User: The target is a bacterial NUDIX domain-containing protein: MLRPIDIIDKHNRPTGEKSDPNDANLRGLWHRGAHVILFTPSGRILIQKRSHTAFRHPDKIDIGAGGFVDSGETPQRTAIREVFEETGILLSADDLIFLGTSKYNHRWRAGSIFKTSRSIVYTFAARLPKEDYKLAPQEDEVAWVGFIPLKSAWWLIRRHYIKSLGWLLPTYAYYRKALKQTAKFIRD

The starting design is an 86-residue minibinder: MEINKELSKEELASHLKEYGVSESDINFTLSLMDLFEEEQKLAKTPQKDEYNAFYREGNIDVTIKFEVENGELKIKSLKIEKRKKK

The two are predicted to dock like this:
Amino acid sequence: MLRPIDIIDKHNRPTGEKSDPNDANLRGLWHRGAHVILFTPSGRILIQKRSHTAFRHPDKIDIGAGGFVDSGETPQRTAIREVFEETGILLSADDLIFLGTSKYNHRWRAGSIFKTSRSIVYTFAARLPKEDYKLAPQEDEVAWVGFIPLKSAWWLIRRHYIKSLGWLLPTYAYYRKALKQTAKFIRD
Amino acid sequence: MEINKELSKEELASHLKEYGVSESDINFTLSLMDLFEEEQKLAKTPQKDEYNAFYREGNIDVTIKFEVENGELKIKSLKIEKRKKK
């Protein structure tokens, strides 16, 4: 079931229109997204492999978790909700560190059609209080979850075209910036 | 099922296959292990890194803990839990 989202202009201003994520991606409508980079006290970073049935970017690898900001939801609440849905980890608002926004404008082939995602992505880091979690991803969203050292996350970004891996965000620049920003808080 | 002693990749794959884990998920895990081994061999300094992975497939939950120490993979534990389906 797709929850409704608010449509914005390219300057992050609401237009008053609501849509669903599939329609927004078919029409290339601007909307808001949230993305969270999760780290443990020792600096291990959450990575995931998306389910084959995931709405966006099935079978792709992502660092962190995220999704569409639902109508009536703040990006912070979306961050908490998406992390729980995709990993089973429950965050509080105090766990989140806002890193900034980025424009995401990407076209991809989904079977026989093209889709265009145009979003202003709110990026967060999440400070996890523990090293180990009993993970419980929803099976129709995420197939695999793991925690890897920060340096291994850097290694994955640098080697993003290994045989079995495809990246959710095909731009090295986004992940590089997000990890660099997150790294500042790991030492604290 | 729970194993808390060192496993080979072959032993890990065998246990996962026995419990019905797909070849795709097994191969993904083994590929990450290979990639992280390569990372340490290229780093040329002594180090130990710890990793854990979880996946959920059907009614099976799998937890794996492994290390790469001085360029050598060590699979430390495997836990496979069955959930009741509804």

Where is the site?

Advisor: It spans the target's strand around Trp144 to Phe147, the preceding loop, and the helix carrying Lys151, Ser152 and Trp155. The binder meets it with its second helix and second strand. Nothing here is measured; all structures and effects on binding are predicted by a model.

Residues numbered above 86 are the target's, and lower ones are the binder's unless I say otherwise. Each round is compared with the parent, the best design so far.

User: Would F36Q likely compromise the binder's hold on the target?

Advisor: Yes, likely severely. Phe36, on the helix, packs against Ile148, Ser152 and Leu156. With glutamine, no reliable pose emerges, suggesting that a polar amide cannot replace the ring on this largely greasy patch.

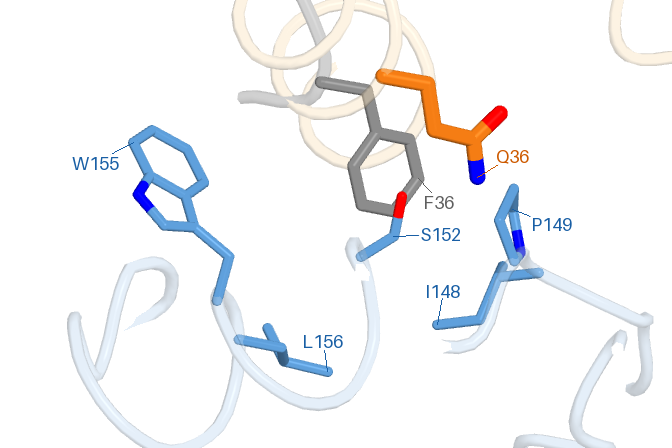
F36Q near the target's Ile148, Ser152 and Leu156, with the old side chain gray, the new one orange and target residues blue. Here and below, any dashes link polar atoms that lie close in one sampled model; the discussion ignores those that don't recur across predictions.

User: Which better describes F28V: a stronger binder than the parent, or a weaker one?

Advisor: A much weaker one, as predicted. The helix's Phe28 reaches the target's Lys49, Ile61, Trp144 and Leu165. Valine keeps only the lysine contact, so it is probably too short to fill this space.

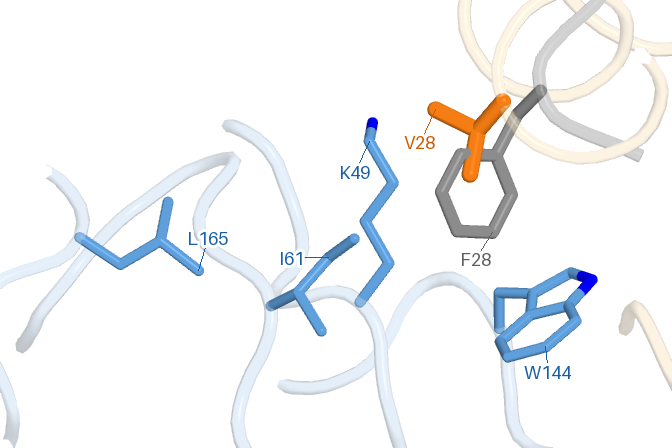
F28V with the target's Lys49, Ile61, Trp144 and Leu165.

User: Is D49E likely to make the binder stickier?

Advisor: No, likely less sticky. Both acids lie against Pro149 and form a salt bridge with Lys151. However, Asn52 loses its backbone pairing with Phe147, so the longer side chain may nudge the binder's strand out of place.

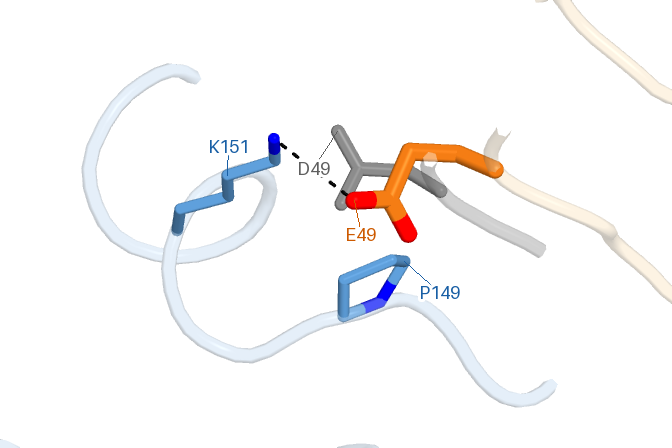
D49E beside the target's Pro149 and Lys151.

User: How does binding shift, if at all, with L32H+D49L+Y55F?

Advisor: Predicted binding shifts sharply downward, with no dependable pose. In the parent, Leu32 and Tyr55 rest on Trp144, while Asp49 pairs with Lys151. Adding polarity at 32 or removing the charge at 49 could hurt, but the replacements cannot be separated.

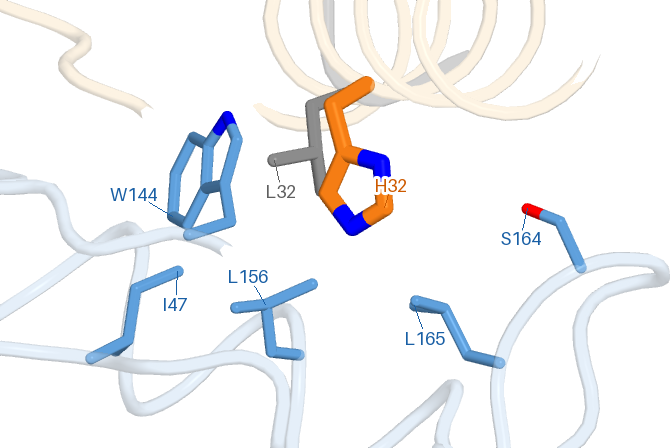
L32H, laid onto the parent's pose, near the target's Trp144, Leu156 and Leu165.

User: Judge Y51F: does binding drop?

Advisor: Yes, it is predicted to drop steeply. The strand's ring still covers Ile148 and Pro149, but the hydrogen bond to Ser152 disappears. Only the hydroxyl is removed, which points to that bond being important.

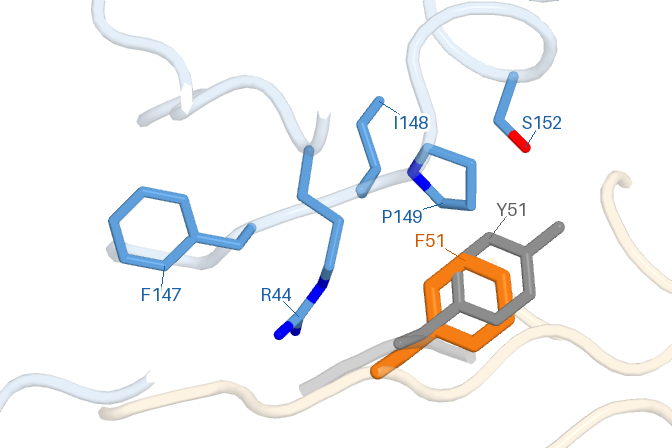
Y51F with the target's Ile148, Pro149 and Ser152.

User: Would Q40G likely loosen the hold?

Advisor: Unlikely; the hold would probably tighten, and this becomes the parent. Gln40, on the helix, only grazes Lys151, and glycine makes no lasting contact. Leu35 gains packing with Arg159, and Arg56 with Pro137, so any benefit seems indirect.

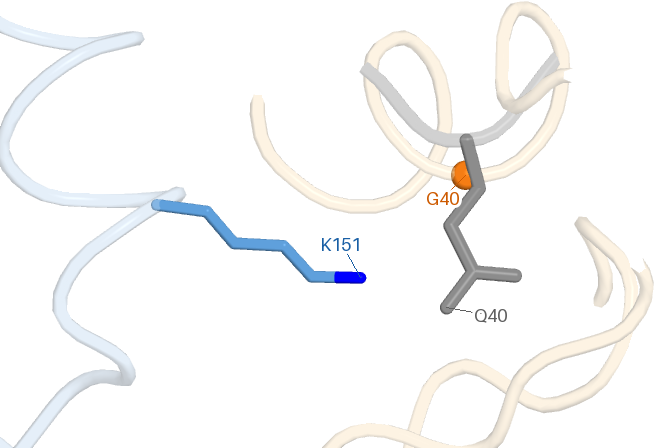
Q40G near the target's Lys151.

User: Is E39Q a stronger binder than the parent, or a weaker one?

Advisor: Neither; predicted binding is about equal, so the parent stays. Like glutamate, glutamine hydrogen-bonds to Ser152 and lies against Trp155, and it adds a bond to the backbone of Lys151. The charge appears dispensable here.

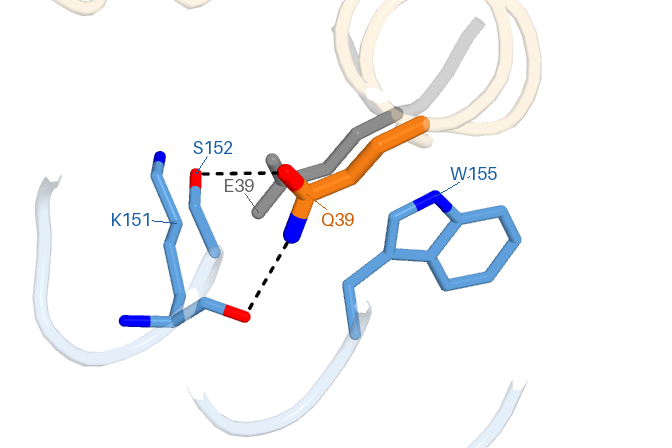
E39Q with the target's Lys151, Ser152 and Trp155.

User: Is E39Q+N52E+F54V likely to be stickier?

Advisor: No, likely far less sticky. Gln39 keeps its Ser152 bond, and Val54 retains phenylalanine's contacts with Leu135, Pro137 and Val145. Glu52 keeps the backbone pairing with Phe147 but loses asparagine's other contacts there and its bond to the target's Arg44. It also approaches Asp132, making charge repulsion a plausible, though unisolated, cause.

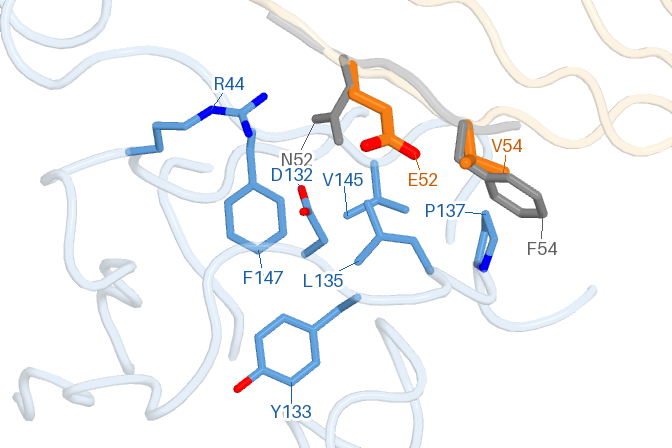
F54V and N52E near the target's Arg44, Asp132, Leu135, Pro137 and Phe147.

User: Can you tell me how binding shifts with T29M+F54V+Y55E?

Advisor: Far downward, by prediction. Met29 packs on Trp144, which threonine only brushes, and Val54 preserves the old contacts. Glu55 still touches Trp144 but puts a charge against its ring. Tyr51 also loses its Ser152 bond, and Asp49 trades Lys151 for the target's Arg44. No single replacement can be blamed.

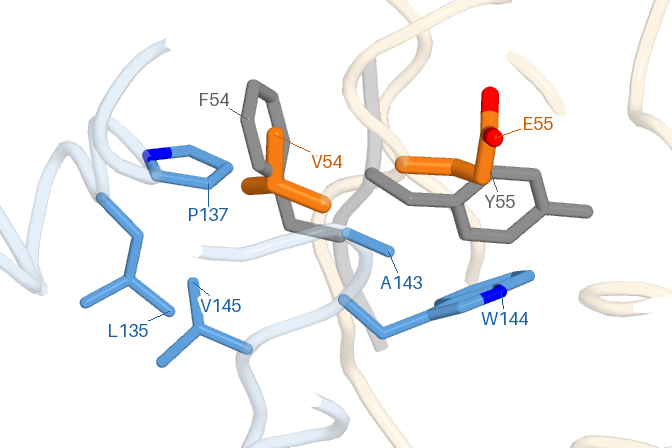
F54V and Y55E with the target's Leu135, Pro137 and Trp144.

User: Judge Y55L: does binding fall?

Advisor: No, it climbs in the prediction, and Leu55 is carried forward. Leucine packs on Trp144 as tyrosine does, while Arg56 gains a backbone pairing with Ala143 and Ser24 bonds to the target's Asp59. A compact hydrophobic side chain may let the strand settle better.

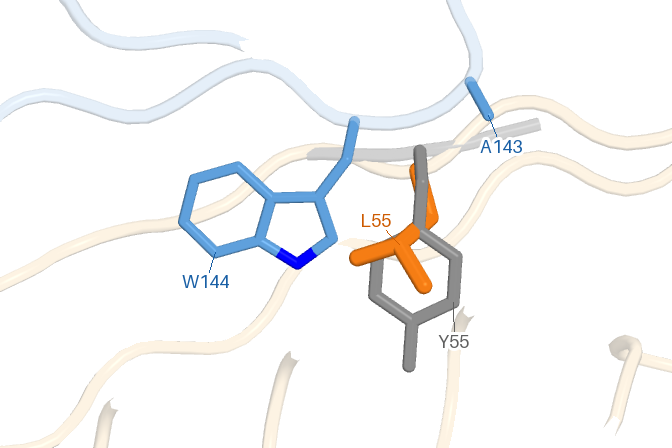
Y55L beside the target's Ala143 and Trp144.

User: Would A53L likely compromise the hold?

Advisor: Yes, it likely would. Leucine touches Trp144, as alanine does from the strand, but Thr29 loses its hydrogen bond to Trp144, and Ser24 its bonds to the target's Lys49 and Asp59. The added bulk may displace the neighbouring helix.

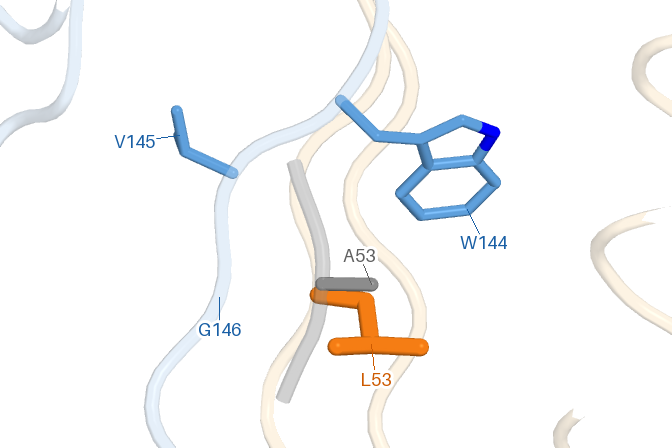
A53L with the target's Trp144, Val145 and Gly146.

User: Which describes D25E+E50K+F54V better, stronger or weaker?

Advisor: Stronger, according to the model, so all three enter the parent. Glu25 keeps the salt bridge to the target's Lys49 and adds packing there, despite nearing the target's Asp59. Lys50 gives up a backbone bond to the target's Arg44 and hardly makes contact. Val54 keeps phenylalanine's partners, and Arg56 gains a salt bridge with Glu139. The credit cannot be divided, but Val54 is evidently tolerable in this setting.

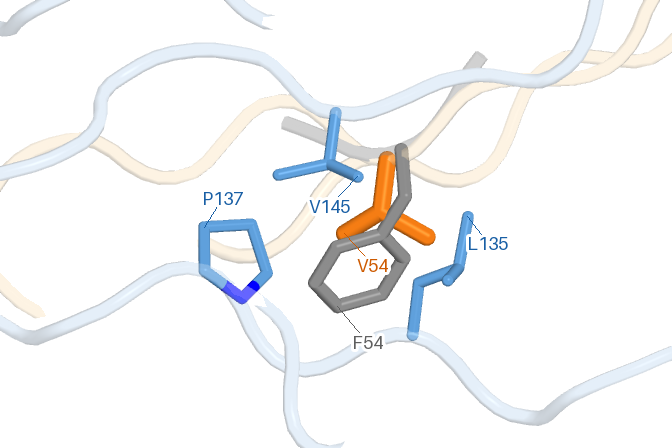
F54V against the target's Leu135, Pro137 and Val145.

User: Is L32Y+K50D+A53W likely to make it stickier?

Advisor: No, likely less sticky. Tyr32 leaves Trp144 for the target's Ile61 and Leu156, Asp50 restores the backbone bond to the target's Arg44, and Trp53 spreads onto the target's Ile47 and Val145. Arg56 loses its salt bridge. Two large rings may crowd the area around Trp144, though neither is isolated here.

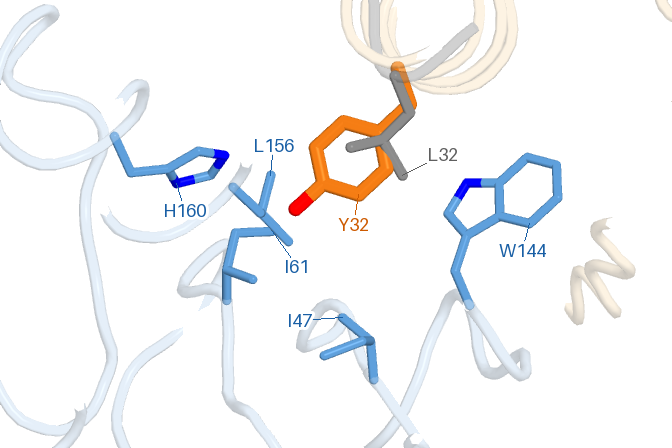
L32Y among the target's Ile61, Trp144 and Leu156.

User: Which way, if any, does binding shift with L35V+E38D+D49V?

Advisor: Strongly downward, as modelled. Val35 keeps the backbone bond to Trp155 but swaps leucine's broad packing on the target helix for Tyr161. Asp38 scarcely reaches Trp155 and loses the Arg159 salt bridge. Val49 cannot pair with Lys151, and Glu39 lets go of that lysine too. These charge losses may add up.

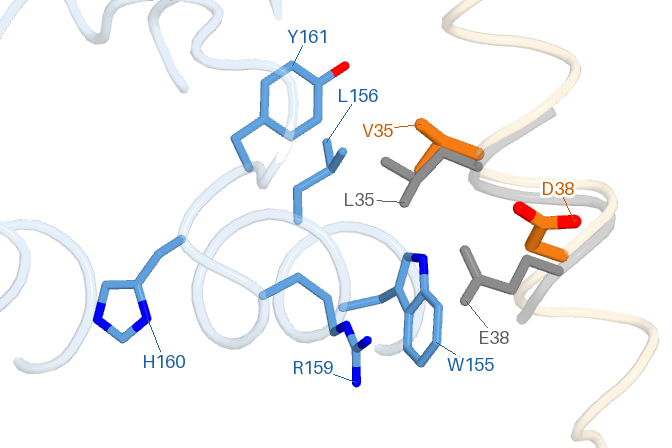
L35V and E38D near the target's Trp155, Arg159 and Tyr161.

User: Judge F36S: does binding drop?

Advisor: Yes, predicted binding drops. Serine makes no steady contact where phenylalanine covers Ile148 and Ser152. Together with the glutamine result, this suggests the patch needs a large hydrophobic partner.

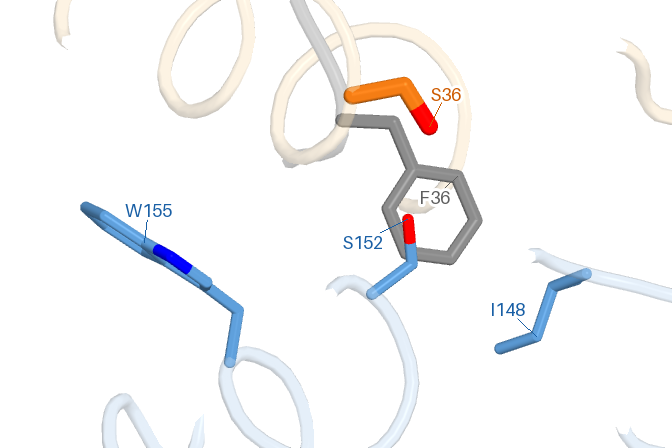
F36S with the target's Ile148, Ser152 and Trp155.

User: Would R56F likely weaken the hold?

Advisor: Yes, probably. Arg56, on the strand, forms a salt bridge with Glu139 and hydrogen-bonds to the backbone of Pro137. Phenylalanine keeps the Ala143 pairing and packs on Leu135, Pro137 and Val145, but loses both side-chain bonds, and Arg83 also parts from Glu139. Extra packing apparently cannot compensate.

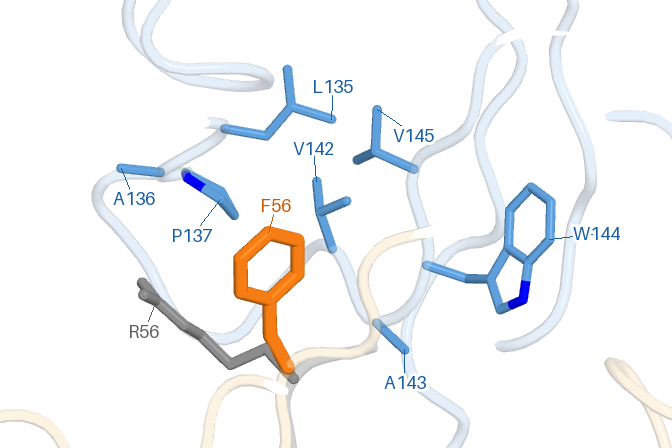
R56F near the target's Leu135, Pro137, Ala143 and Val145.

User: Is A53W alone a stronger binder or a weaker one?

Advisor: A weaker one, in the prediction. Tryptophan adds Gly146 to alanine's Trp144 contact, but Asn52 loses its bonds to the target's Arg44 and Phe147, and Arg56 its salt bridge. As with leucine, there seems to be too little room.

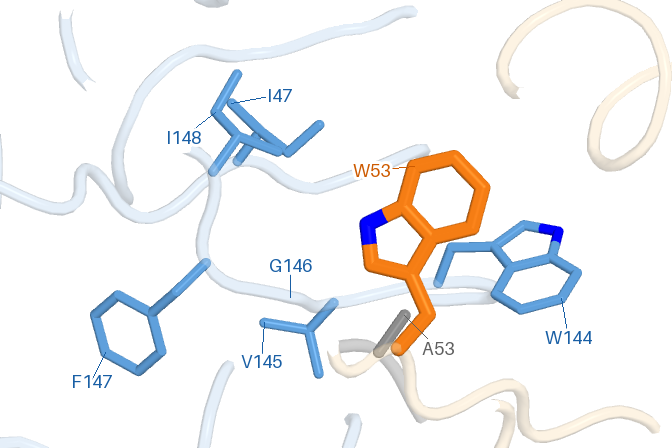
A53W beside the target's Trp144, Gly146 and Phe147.

User: Is L35A likely to make the binder stickier?

Advisor: No, likely unchanged, so the parent stays. Alanine keeps the backbone bond to Trp155 while shedding leucine's packing on Trp155, Leu156, Arg159 and His160. Phe36 picks up Leu156, perhaps compensating. Leucine's many contacts seem to count for little.

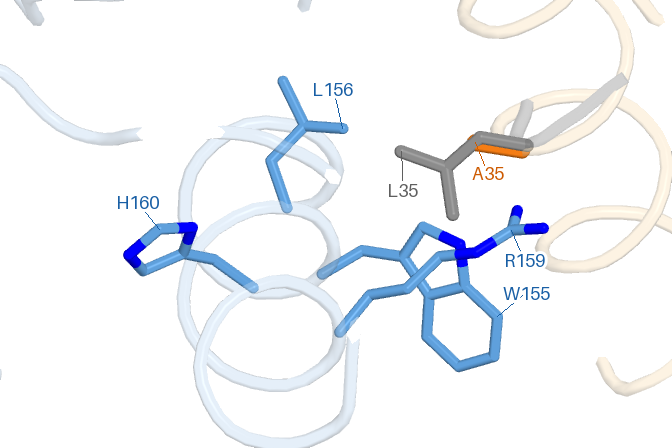
L35A with the target's Trp155, Leu156, Arg159 and His160.

User: Which design is best overall?

Advisor: The one carrying D25E+Q40G+E50K+F54V+Y55L, which has a confidently modelled interface and is predicted to bind far better than the start: MEINKELSKEELASHLKEYGVSESEINFTLSLMDLFEEEGKLAKTPQKDKYNAVLREGNIDVTIKFEVENGELKIKSLKIEKRKKK

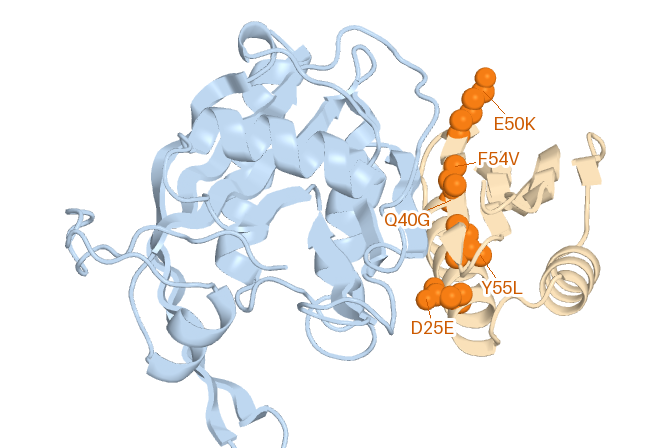
The whole final complex, with the target pale blue, the binder pale orange and side chains that differ from the start as orange spheres.

User: What does this target want from a binder?

Advisor: The predictions favor a helix with large hydrophobic side chains at 28 and 36: Phe28 against the target's Ile61 and Trp144, and Phe36 against Ile148. Beside it, they favor a strand pairing with Ala143, Val145 and Phe147. That strand does best with Asp49 facing Lys151, the Tyr51 hydroxyl on Ser152, a small Ala53 and a compact Leu55 on Trp144, and Arg56 reaching Glu139.

There is latitude for alanine at 35, glutamine at 39 and, alongside other replacements, valine at 54. Glycine is favored over glutamine at 40.

The predictions argue against shrinking 28, making 36 polar, lengthening the acid at 49, removing the hydroxyl at 51, enlarging 53 or trading Arg56 for a ring. Acids at 52 or 55, polar rings at 32 and loss of the charge at 49 also look risky, though they appear only in combinations.